# Mutating a minibinder against a DUF4440 protein

The target is a DUF4440 domain-containing protein from Sphingobacteriales.

Target sequence: MKKLLILLFVAFSFTEARSAQFTSGDEDQLSSLIDSFSVAIVKKDKAWMLSHLSDACKMYEPTGNTLNRAGIIMTFTEGVYNISKSDAVNRTFKIDGADADASADFNVEGIGKVNGGEMDITGSYRFNLKFKKSDIGWQISEIVINQS

Starting binder sequence: SEFDEADKEEYEELIEMLEDFLKQIKNSDDAFLKAMYQRLAALKKLLDEVVENDDDDDEDEEDEKFLEELVEFIRDILEKAERRERRIRRRRR

A model of the two together, with the target as the first chain:
């Protein structure tokens, strides 16, 4: 009886916390996706990217290059950019139903391949992200990267 | 299984096209082509590894989809770089 009452009390507290998280849920989910994307870049987590980049996802680099989903994944996981540290800060969100925009500064440490050599790409990059919510959850549908 | 000697032949043709084009632009002084050289060289290396290390046909449908997207990306980048190179040659005539 005493242990059952404790379990019910914990369940109520957990439910209230879930309800509060659910009330602000989309922004928290998008913020968690940005965190996970930052981690996936460092860990070269192809499976995460396959799951969280939409099929039609595009990335726009400051040089004017456009990358499809495979190009994005190869860039981050197969050594074109070899990022050892990434921290996403200064986040903003605009959520409109099943569509969302976000911005964040990604502070990265890393090396990029340059004409058979390596170049230090350590720096801060402004990512502007679009998201679409599908039956399986939020996915990234566009990435625009600016160096500033 | 039913994939795919035709796909391998396509990948090998693309590798050959990339190799030839990379040789053509290796010493370009154009900033766009210099940037594209790096990406195309990295992509060629990865496609080489896929073709040479085609161990089993038990890769799932997601891996096959990824390879199709990779080939699409390579073709797009190559087309843009070739168009840029032709434009440069025309100006120097």
């Amino acid at each position: 009886m005493k242990k059952l009452l404790i379990l019910l009390f914990v369940a109520f507290s957990f439910t209230e916390a879930r309800s509060a998280q659910f009330t602000s849920g989309d922004e928290d989910q998008l913020s968690s996706l940005i965190d996970s994307f930052s981690v996936a870049i460092v860990k070269k987590d192809k499976a995460w990217m396959l799951s969280h980049l939409s099929d039609a996802c595009k990335m726009y680099e400051p040089t004017g290059n456009t990358l499809n989903r495979a190009g994005i994944i190869m860039t981050f996981t197969e050594g074109v950019y070899n990022i050892s540290k990434s921290d996403a800060v200064n986040r903003t969100f605009k959520i409109d139903g099943a569509d969302a925009d976000a911005s964040a500064d990604f502070n990265v440490e890393g090396i990029g391949k340059v004409n058979g050599g390596e170049m230090d790409i350590t720096g801060s990059y402004r990512f502007n992200l679009k998201f679409k919510k599908s039956d399986i959850g939020w996915q990234i549908s566009e990435i625009v990267i600016n160096q500033s | 299984s039913e994939f795919d000697e035709a796909d391998k032949e396509e990948y090998e043709e693309l590798i050959e096209m990339l190799e030839d084009f990379l040789k053509q632009i290796k010493n370009s002084d154009d900033a766009f082509l210099k940037a594209m050289y790096q990406r195309l060289a990295a992509l060629k290396k990865l496609l080489d590894e896929v073709v040479e290390n085609d161990d089993d046909d038990d890769e799932d449908e997601e891996d096959e989809k990824f390879l199709e997207e990779l080939v699409e990306f390579i073709r797009d980048i190559l087309e843009k770089a070739e168009r840029r190179e032709r434009r440069i040659r025309r100006r120097r005539r």

Nothing here comes from an experiment: all structures and effects on binding are computed predictions.

## Design 1: E62K, K65R and E72F

Problem: The starting binder has no reliable placement on the target, so its residues have no assignable partners. What do E62K, K65R and E72F, all in its helix 4, do?

Solution: The design comes out behind in the prediction and is dropped. It has no reliable placement either, so contacts cannot explain the difference.

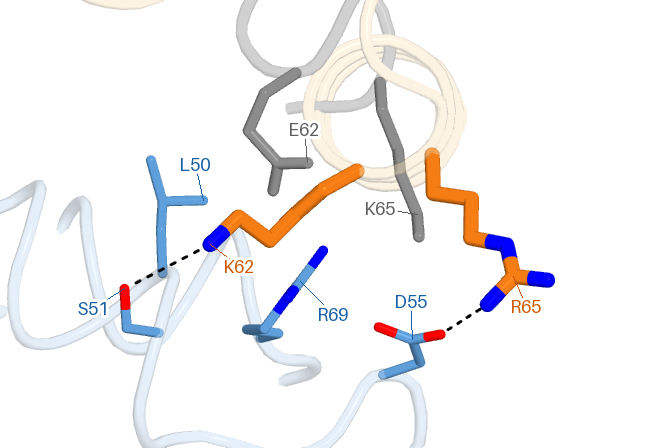
K65R and E62K near target L50, S51, D55 and R69, with old side chains gray, new ones orange and target residues blue. These views use one predicted model apiece and draw its polar contacts as dashes; a bond that most other predictions lack is treated as absent in the text.

## Design 2: R39Y

Problem: Binder R39, in helix 2, likewise has no defined partner. What happens when R39Y trades its charge for an aromatic ring?

Solution: The modelled interaction gets weaker, and the parent sequence stays. The binder's position remains uncertain, leaving no structural explanation.

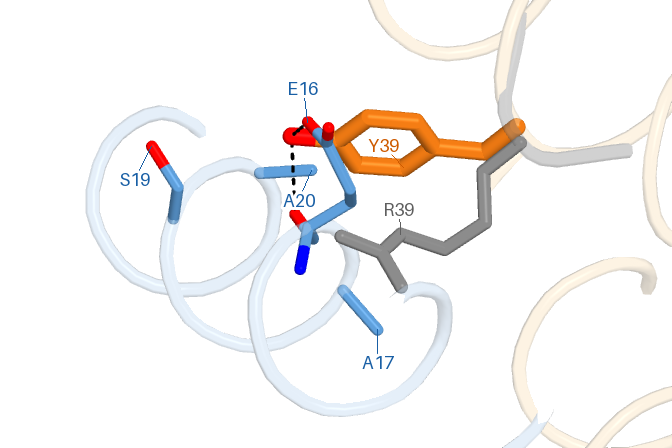
R39Y near target E16, A17, S19 and A20, with the old binder overlaid on the new pose.

## Design 3: F66Y

Problem: F66Y adds a hydroxyl to a ring in binder helix 4 that has no established contacts. Does one oxygen matter?

Solution: The mutation is predicted to stabilize the complex and enters the parent sequence. The binder now has a defined position, with Y66 against target K46, L50, A70 and I73. Tyrosine plausibly suits this helical patch because its ring covers nonpolar side chains while its hydroxyl tolerates a polar edge.

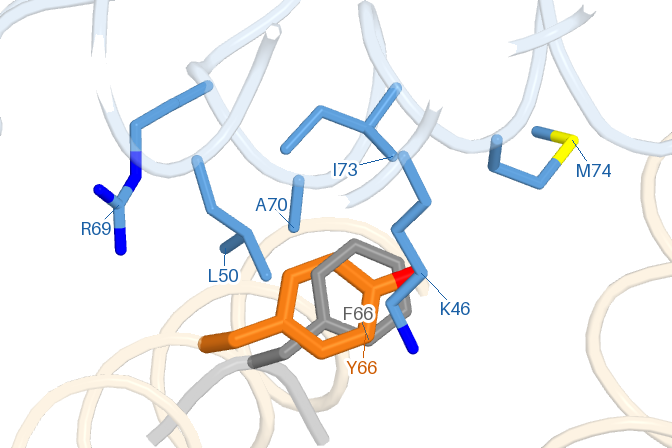
F66Y with target K46, L50, R69, A70, I73 and M74.

## Design 4: Q38G, K65R and L70F

Problem: Binder Q38, in helix 2, rests on target K113. In helix 4, K65 forms a salt bridge with target D55, and L70 touches target A70. How do Q38G, K65R and L70F fare together?

Solution: They come out far behind in the prediction and are discarded. The binder loses its defined position. Glycine may loosen the helix, or phenylalanine may crowd the target surface, but no mutation is isolated.

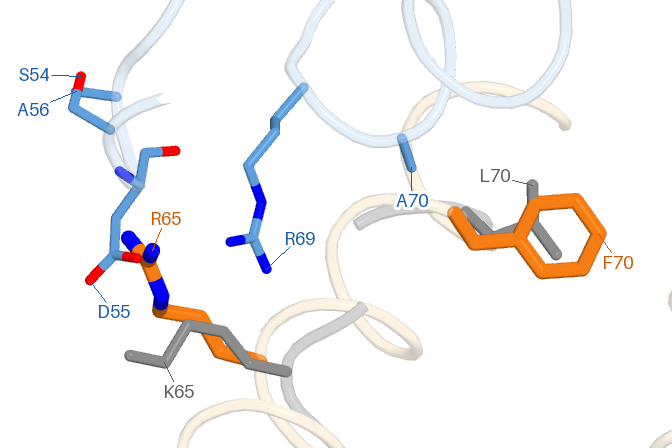
K65R and L70F overlaid on the earlier pose, with target S54, D55, A56, R69 and A70.

## Design 5: E69A

Problem: Binder E69, in helix 4, forms a salt bridge with target R69 and hydrogen bonds with target N68 and A70, but sits near the like-charged target D55. What does trimming it with E69A do?

Solution: The modelled interaction gets much weaker, so E69 stays. No dependable pose remains, suggesting that the glutamate's polar bonds are worth far more than any repulsion costs.

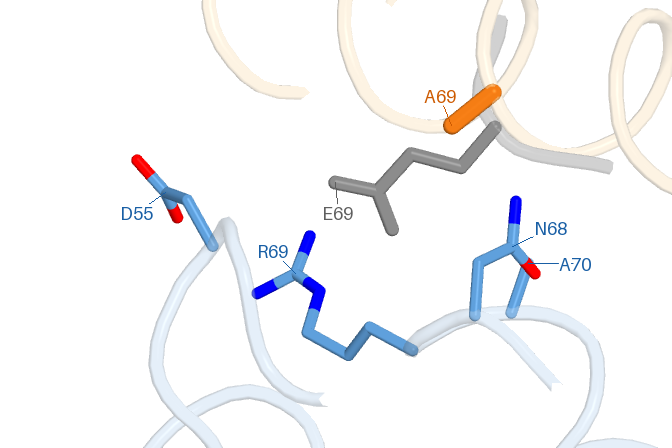
E69A overlaid on the earlier pose, with target D55, N68, R69 and A70.

## Design 6: Y37A

Problem: Binder Y37, in helix 2, makes no consistent contact with the target. What follows when Y37A removes its ring?

Solution: This design comes out ahead in the prediction and becomes the parent sequence. A37 has no regular partner either, but neighboring Q38 gains hydrogen bonds to the backbone of target G116 and G117. The benefit seems indirect, perhaps from helix 2 settling differently.

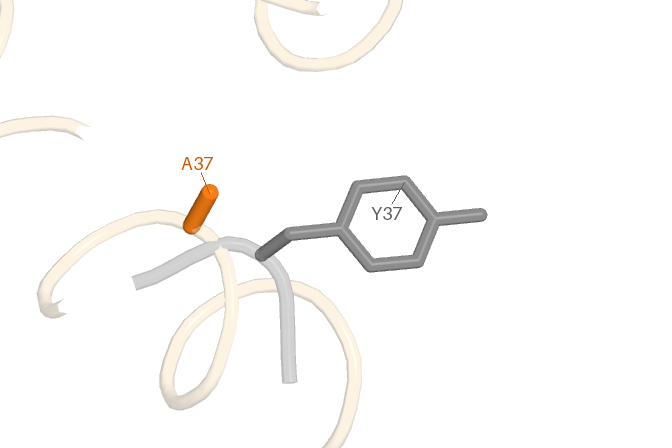
Y37A, with no target residue near enough to draw.

## Design 7: K65N and F73W

Problem: In binder helix 4, K65 pairs with target D55, while F73 lies against target L67, N68, G71 and M74. What comes of K65N with F73W?

Solution: The pair is predicted to destabilize the complex severely and is not kept. The binder no longer docks reliably. Asparagine cannot form the salt bridge, and tryptophan may be too large for this spot; either could be responsible.

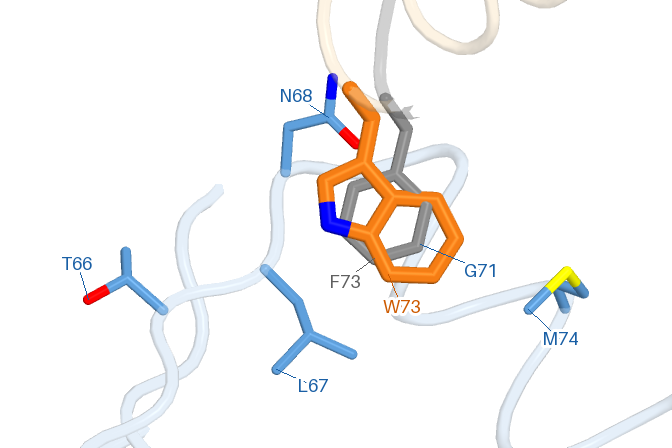
F73W with target T66, L67, N68, G71 and M74.

## Design 8: A35Q, Q38G and L46V

Problem: Along binder helix 2, A35 grazes target N115 and G116, Q38 hydrogen bonds to the backbone of target V114, G116 and G117, and L46 touches target M74 and E78. What is the net effect of A35Q, Q38G and L46V?

Solution: The modelled interaction gets stronger, and all three carry forward. Q35 and G38 only brush the target, and V46 retains just target E78. However, binder K26 and K34 gain backbone hydrogen bonds with target N115, and binder A37 now rests on it. Removing the side chain at 38 may let the main chain approach this loop, although credit cannot be divided among the mutations.

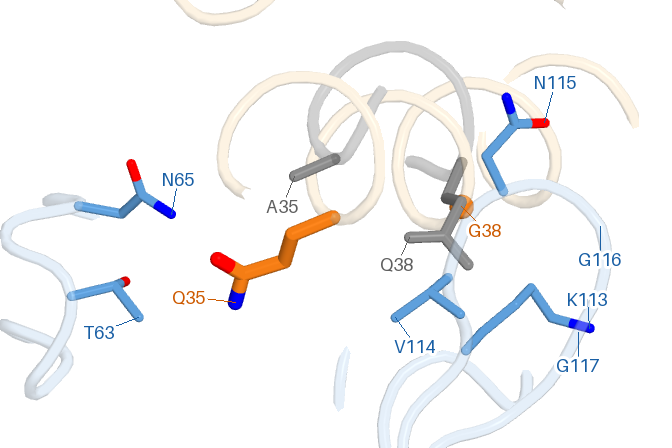
Q38G and A35Q with target T63, N65 and K113 through G117.

## Design 9: R39E

Problem: Binder R39 now forms a salt bridge with target E61, hydrogen bonds to target T75 and lies on target M74 and V80. What if R39E reverses its charge?

Solution: In the prediction, the design falls far behind, and R39 is retained. The pose becomes uncertain, probably because attraction to target E61 turns into repulsion.

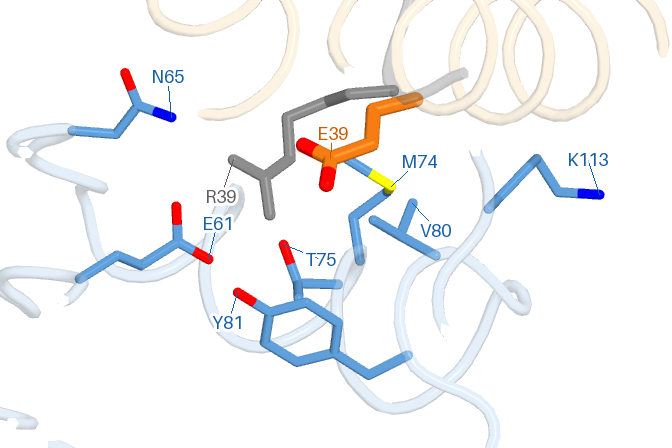
R39E overlaid on the earlier pose, with target residues including E61, M74, T75 and V80.

## Design 10: K65L and Y66H

Problem: Binder K65 touches target D55, and binder Y66 covers target K46, L50, A70 and I73. How does helix 4 respond to K65L and Y66H?

Solution: A much weaker modelled interaction leaves the parent sequence unchanged. The variant has no trustworthy placement. Histidine, smaller and more polar than tyrosine, may cover the patch poorly, while leucine offers the aspartate no countercharge.

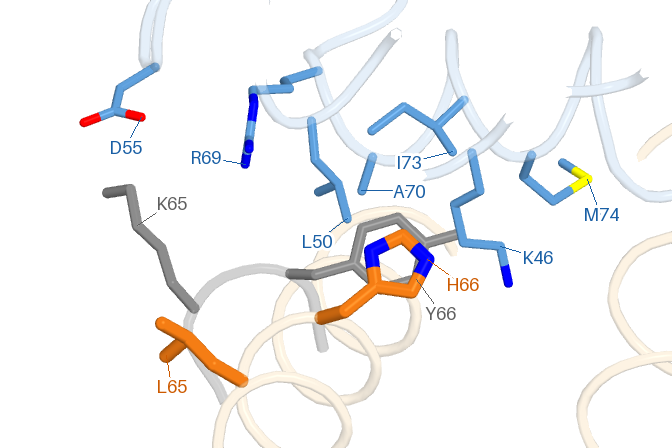
Y66H and K65L with target K46, L50, D55, R69, A70, I73 and M74.

## Design 11: Q35I and A41Q

Problem: In binder helix 2, Q35 skims target T63, K113 and V114, and A41 has no lasting contact. What do Q35I and A41Q change?

Solution: Together they are predicted to stabilize the complex, and both join the parent sequence. I35 nestles against target V114 and M119, while Q41 hydrogen bonds to target N115. In helix 4, binder I77 reaches target N65, and binder K80 bonds to target G64 and N65. Either mutation could contribute, since one matches a branched hydrocarbon to nonpolar partners and the other gives a polar residue an amide partner.

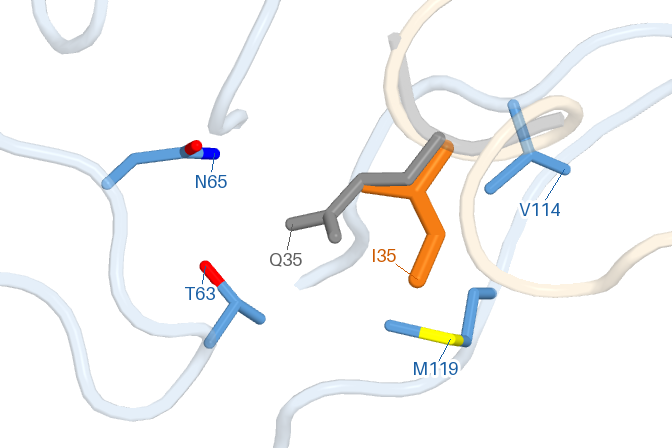
Q35I with target T63, N65, V114 and M119.

## Design 12: A42V

Problem: Binder A42, in helix 2, is just within reach of target M74, E78, V80 and K113. Does the extra bulk of A42V make a difference?

Solution: The prediction is essentially level, so the parent sequence keeps alanine. Valine makes fuller contact with all four residues, while binder K65 ends up near the like-charged target R69. These effects may cancel; added packing is no guarantee of a gain.

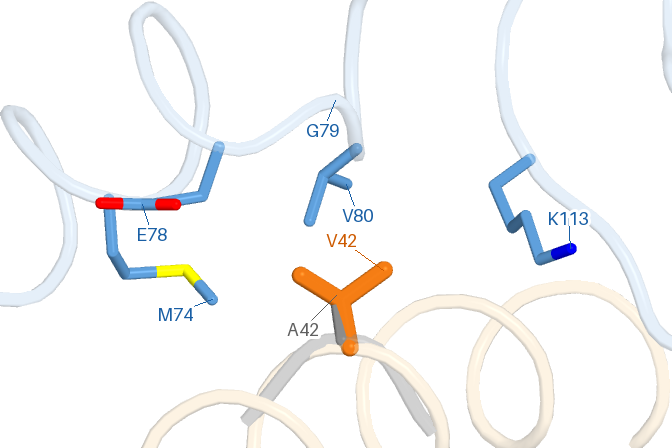
A42V with target M74, E78, G79, V80 and K113.

## Design 13: R39Y, K45R and F73Q

Problem: Binder R39 engages target E61, T75 and V80; binder K45, also in helix 2, has no steady partner; and binder F73 covers target L67 and G71. Where do R39Y, K45R and F73Q lead?

Solution: The design comes out behind in the prediction and is set aside. Y39 hydrogen bonds to target E61 and Y81, R45 forms a salt bridge with target E78, and Q73 bonds to the backbone of target T66 and N68. These bonds may not repay the lost salt bridge to target E61 and the lost ring at binder 73, since polar groups must shed water to pair up.

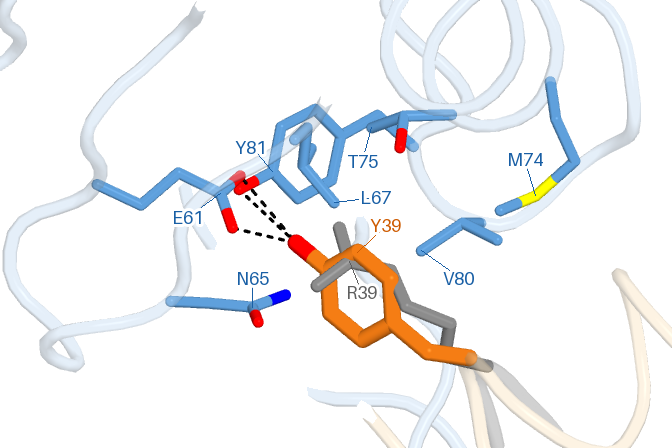
R39Y with target E61, N65, L67, M74, T75, V80 and Y81.

## Design 14: A42E, E62Q and E69R

Problem: Binder E62 and E69 both form salt bridges with target R69, and binder A42 lightly contacts the patch around target E78. What does rearranging the charges with A42E, E62Q and E69R do?

Solution: It is predicted to destabilize the complex greatly, and none is kept. No clear pose survives. Target R69 would lose both acidic partners and face another arginine, while binder E42 would approach target E78, making charge mismatch a likely cause.

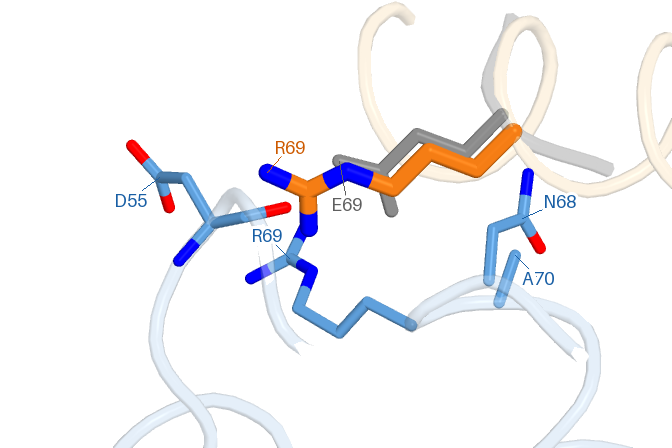
E69R overlaid on the earlier pose, with target D55, N68, R69 and A70.

## Design 15: L43R, K65F and E72D

Problem: Binder L43, in helix 2, leans on target M74. In helix 4, K65 pairs with target D55 and E72 grazes target N68. How do L43R, K65F and E72D compare?

Solution: The modelled interaction gets far weaker, so the parent sequence stands. The binder cannot be placed with confidence. Putting a charge against methionine and removing the lysine's salt bridge are both plausible causes, though neither is tested alone.

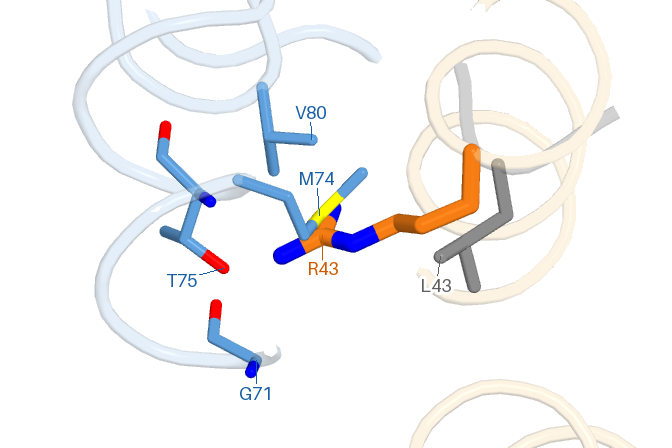
L43R overlaid on the earlier pose, with target G71, M74, T75 and V80.

## Design 16: R39Y

Problem: With binder R39 contacting target E61, T75 and V80, what does R39Y do on its own in this parent sequence?

Solution: Tyrosine comes out behind in the prediction, and arginine stays. Y39 lies against target M74, T75 and V80 and hydrogen bonds to target E61, but the salt bridge and the hydrogen bond to target T75 disappear. Alongside R39E, this suggests that the site prefers a positive charge, partly tolerates a neutral donor and rejects an acid.

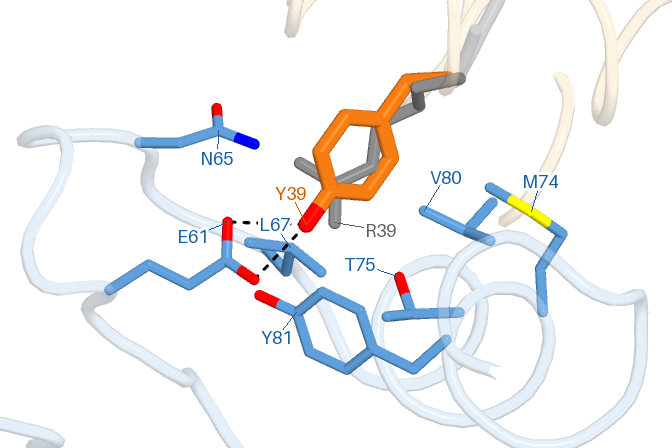
R39Y alone, with target E61, N65, L67, M74, T75, V80 and Y81.

## Design 17: F73L

Problem: Binder F73 sits over target L67 and G71. What happens when F73L keeps the position nonpolar but removes the ring?

Solution: The mutation is predicted to destabilize the complex sharply and is rejected. L73 touches target L67 but no longer G71, and binder L70 and I77 lose contact with target M74 and N65, respectively. A flat ring probably fills the space above the glycine and helps seat helix 4.

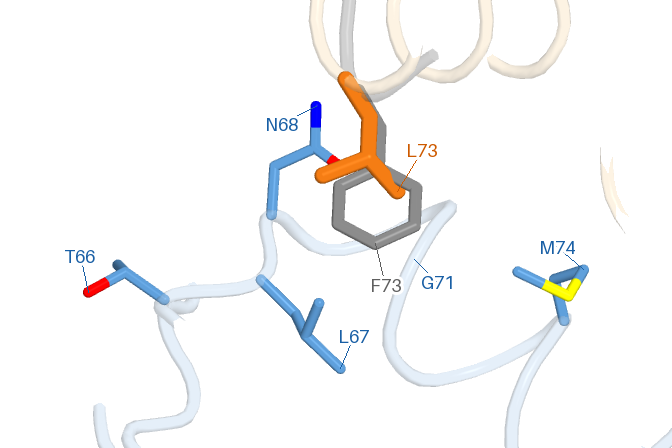
F73L with target T66, L67, N68, G71 and M74.

## The final design

Design 11 is the best overall, far ahead of the start in the prediction and with a confidently modelled interface. It carries A35I (by way of Q35), Y37A, Q38G, A41Q, L46V and F66Y.

Final binder sequence: SEFDEADKEEYEELIEMLEDFLKQIKNSDDAFLKIMAGRLQALKKVLDEVVENDDDDDEDEEDEKYLEELVEFIRDILEKAERRERRIRRRRR

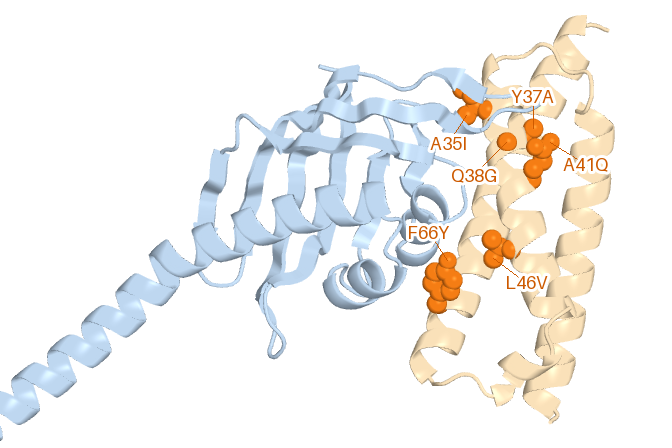
The final complex, with the target pale blue, the binder pale orange and side chains that differ from the start as orange spheres.

## What this target wants from a binder

On binder helix 4, the predictions favor tyrosine at 66 against target K46, A70 and I73, glutamate at 69 facing target R69, and phenylalanine at 73 over target L67 and G71. Single mutations support all three. Binder E62 and K65 add salt bridges to target R69 and D55, though they are only ever changed alongside other positions.

On binder helix 2, the clearest preference is arginine at 39, opposite target E61. Grouped mutations also point toward a nonpolar residue at 35 for target V114 and M119, leucine at 43 for target M74, and an amide at 41 for target N115. Small residues at binder 37 and 38 appear to suit that same target loop.

The predictions argue against removing or reversing the charges at binder 39 and 69, and against shrinking the ring at 73. Extra contacts are not enough by themselves: fuller packing at 42 brings no gain, and the design that trades R39 and F73 for new polar bonds is predicted to bind more weakly.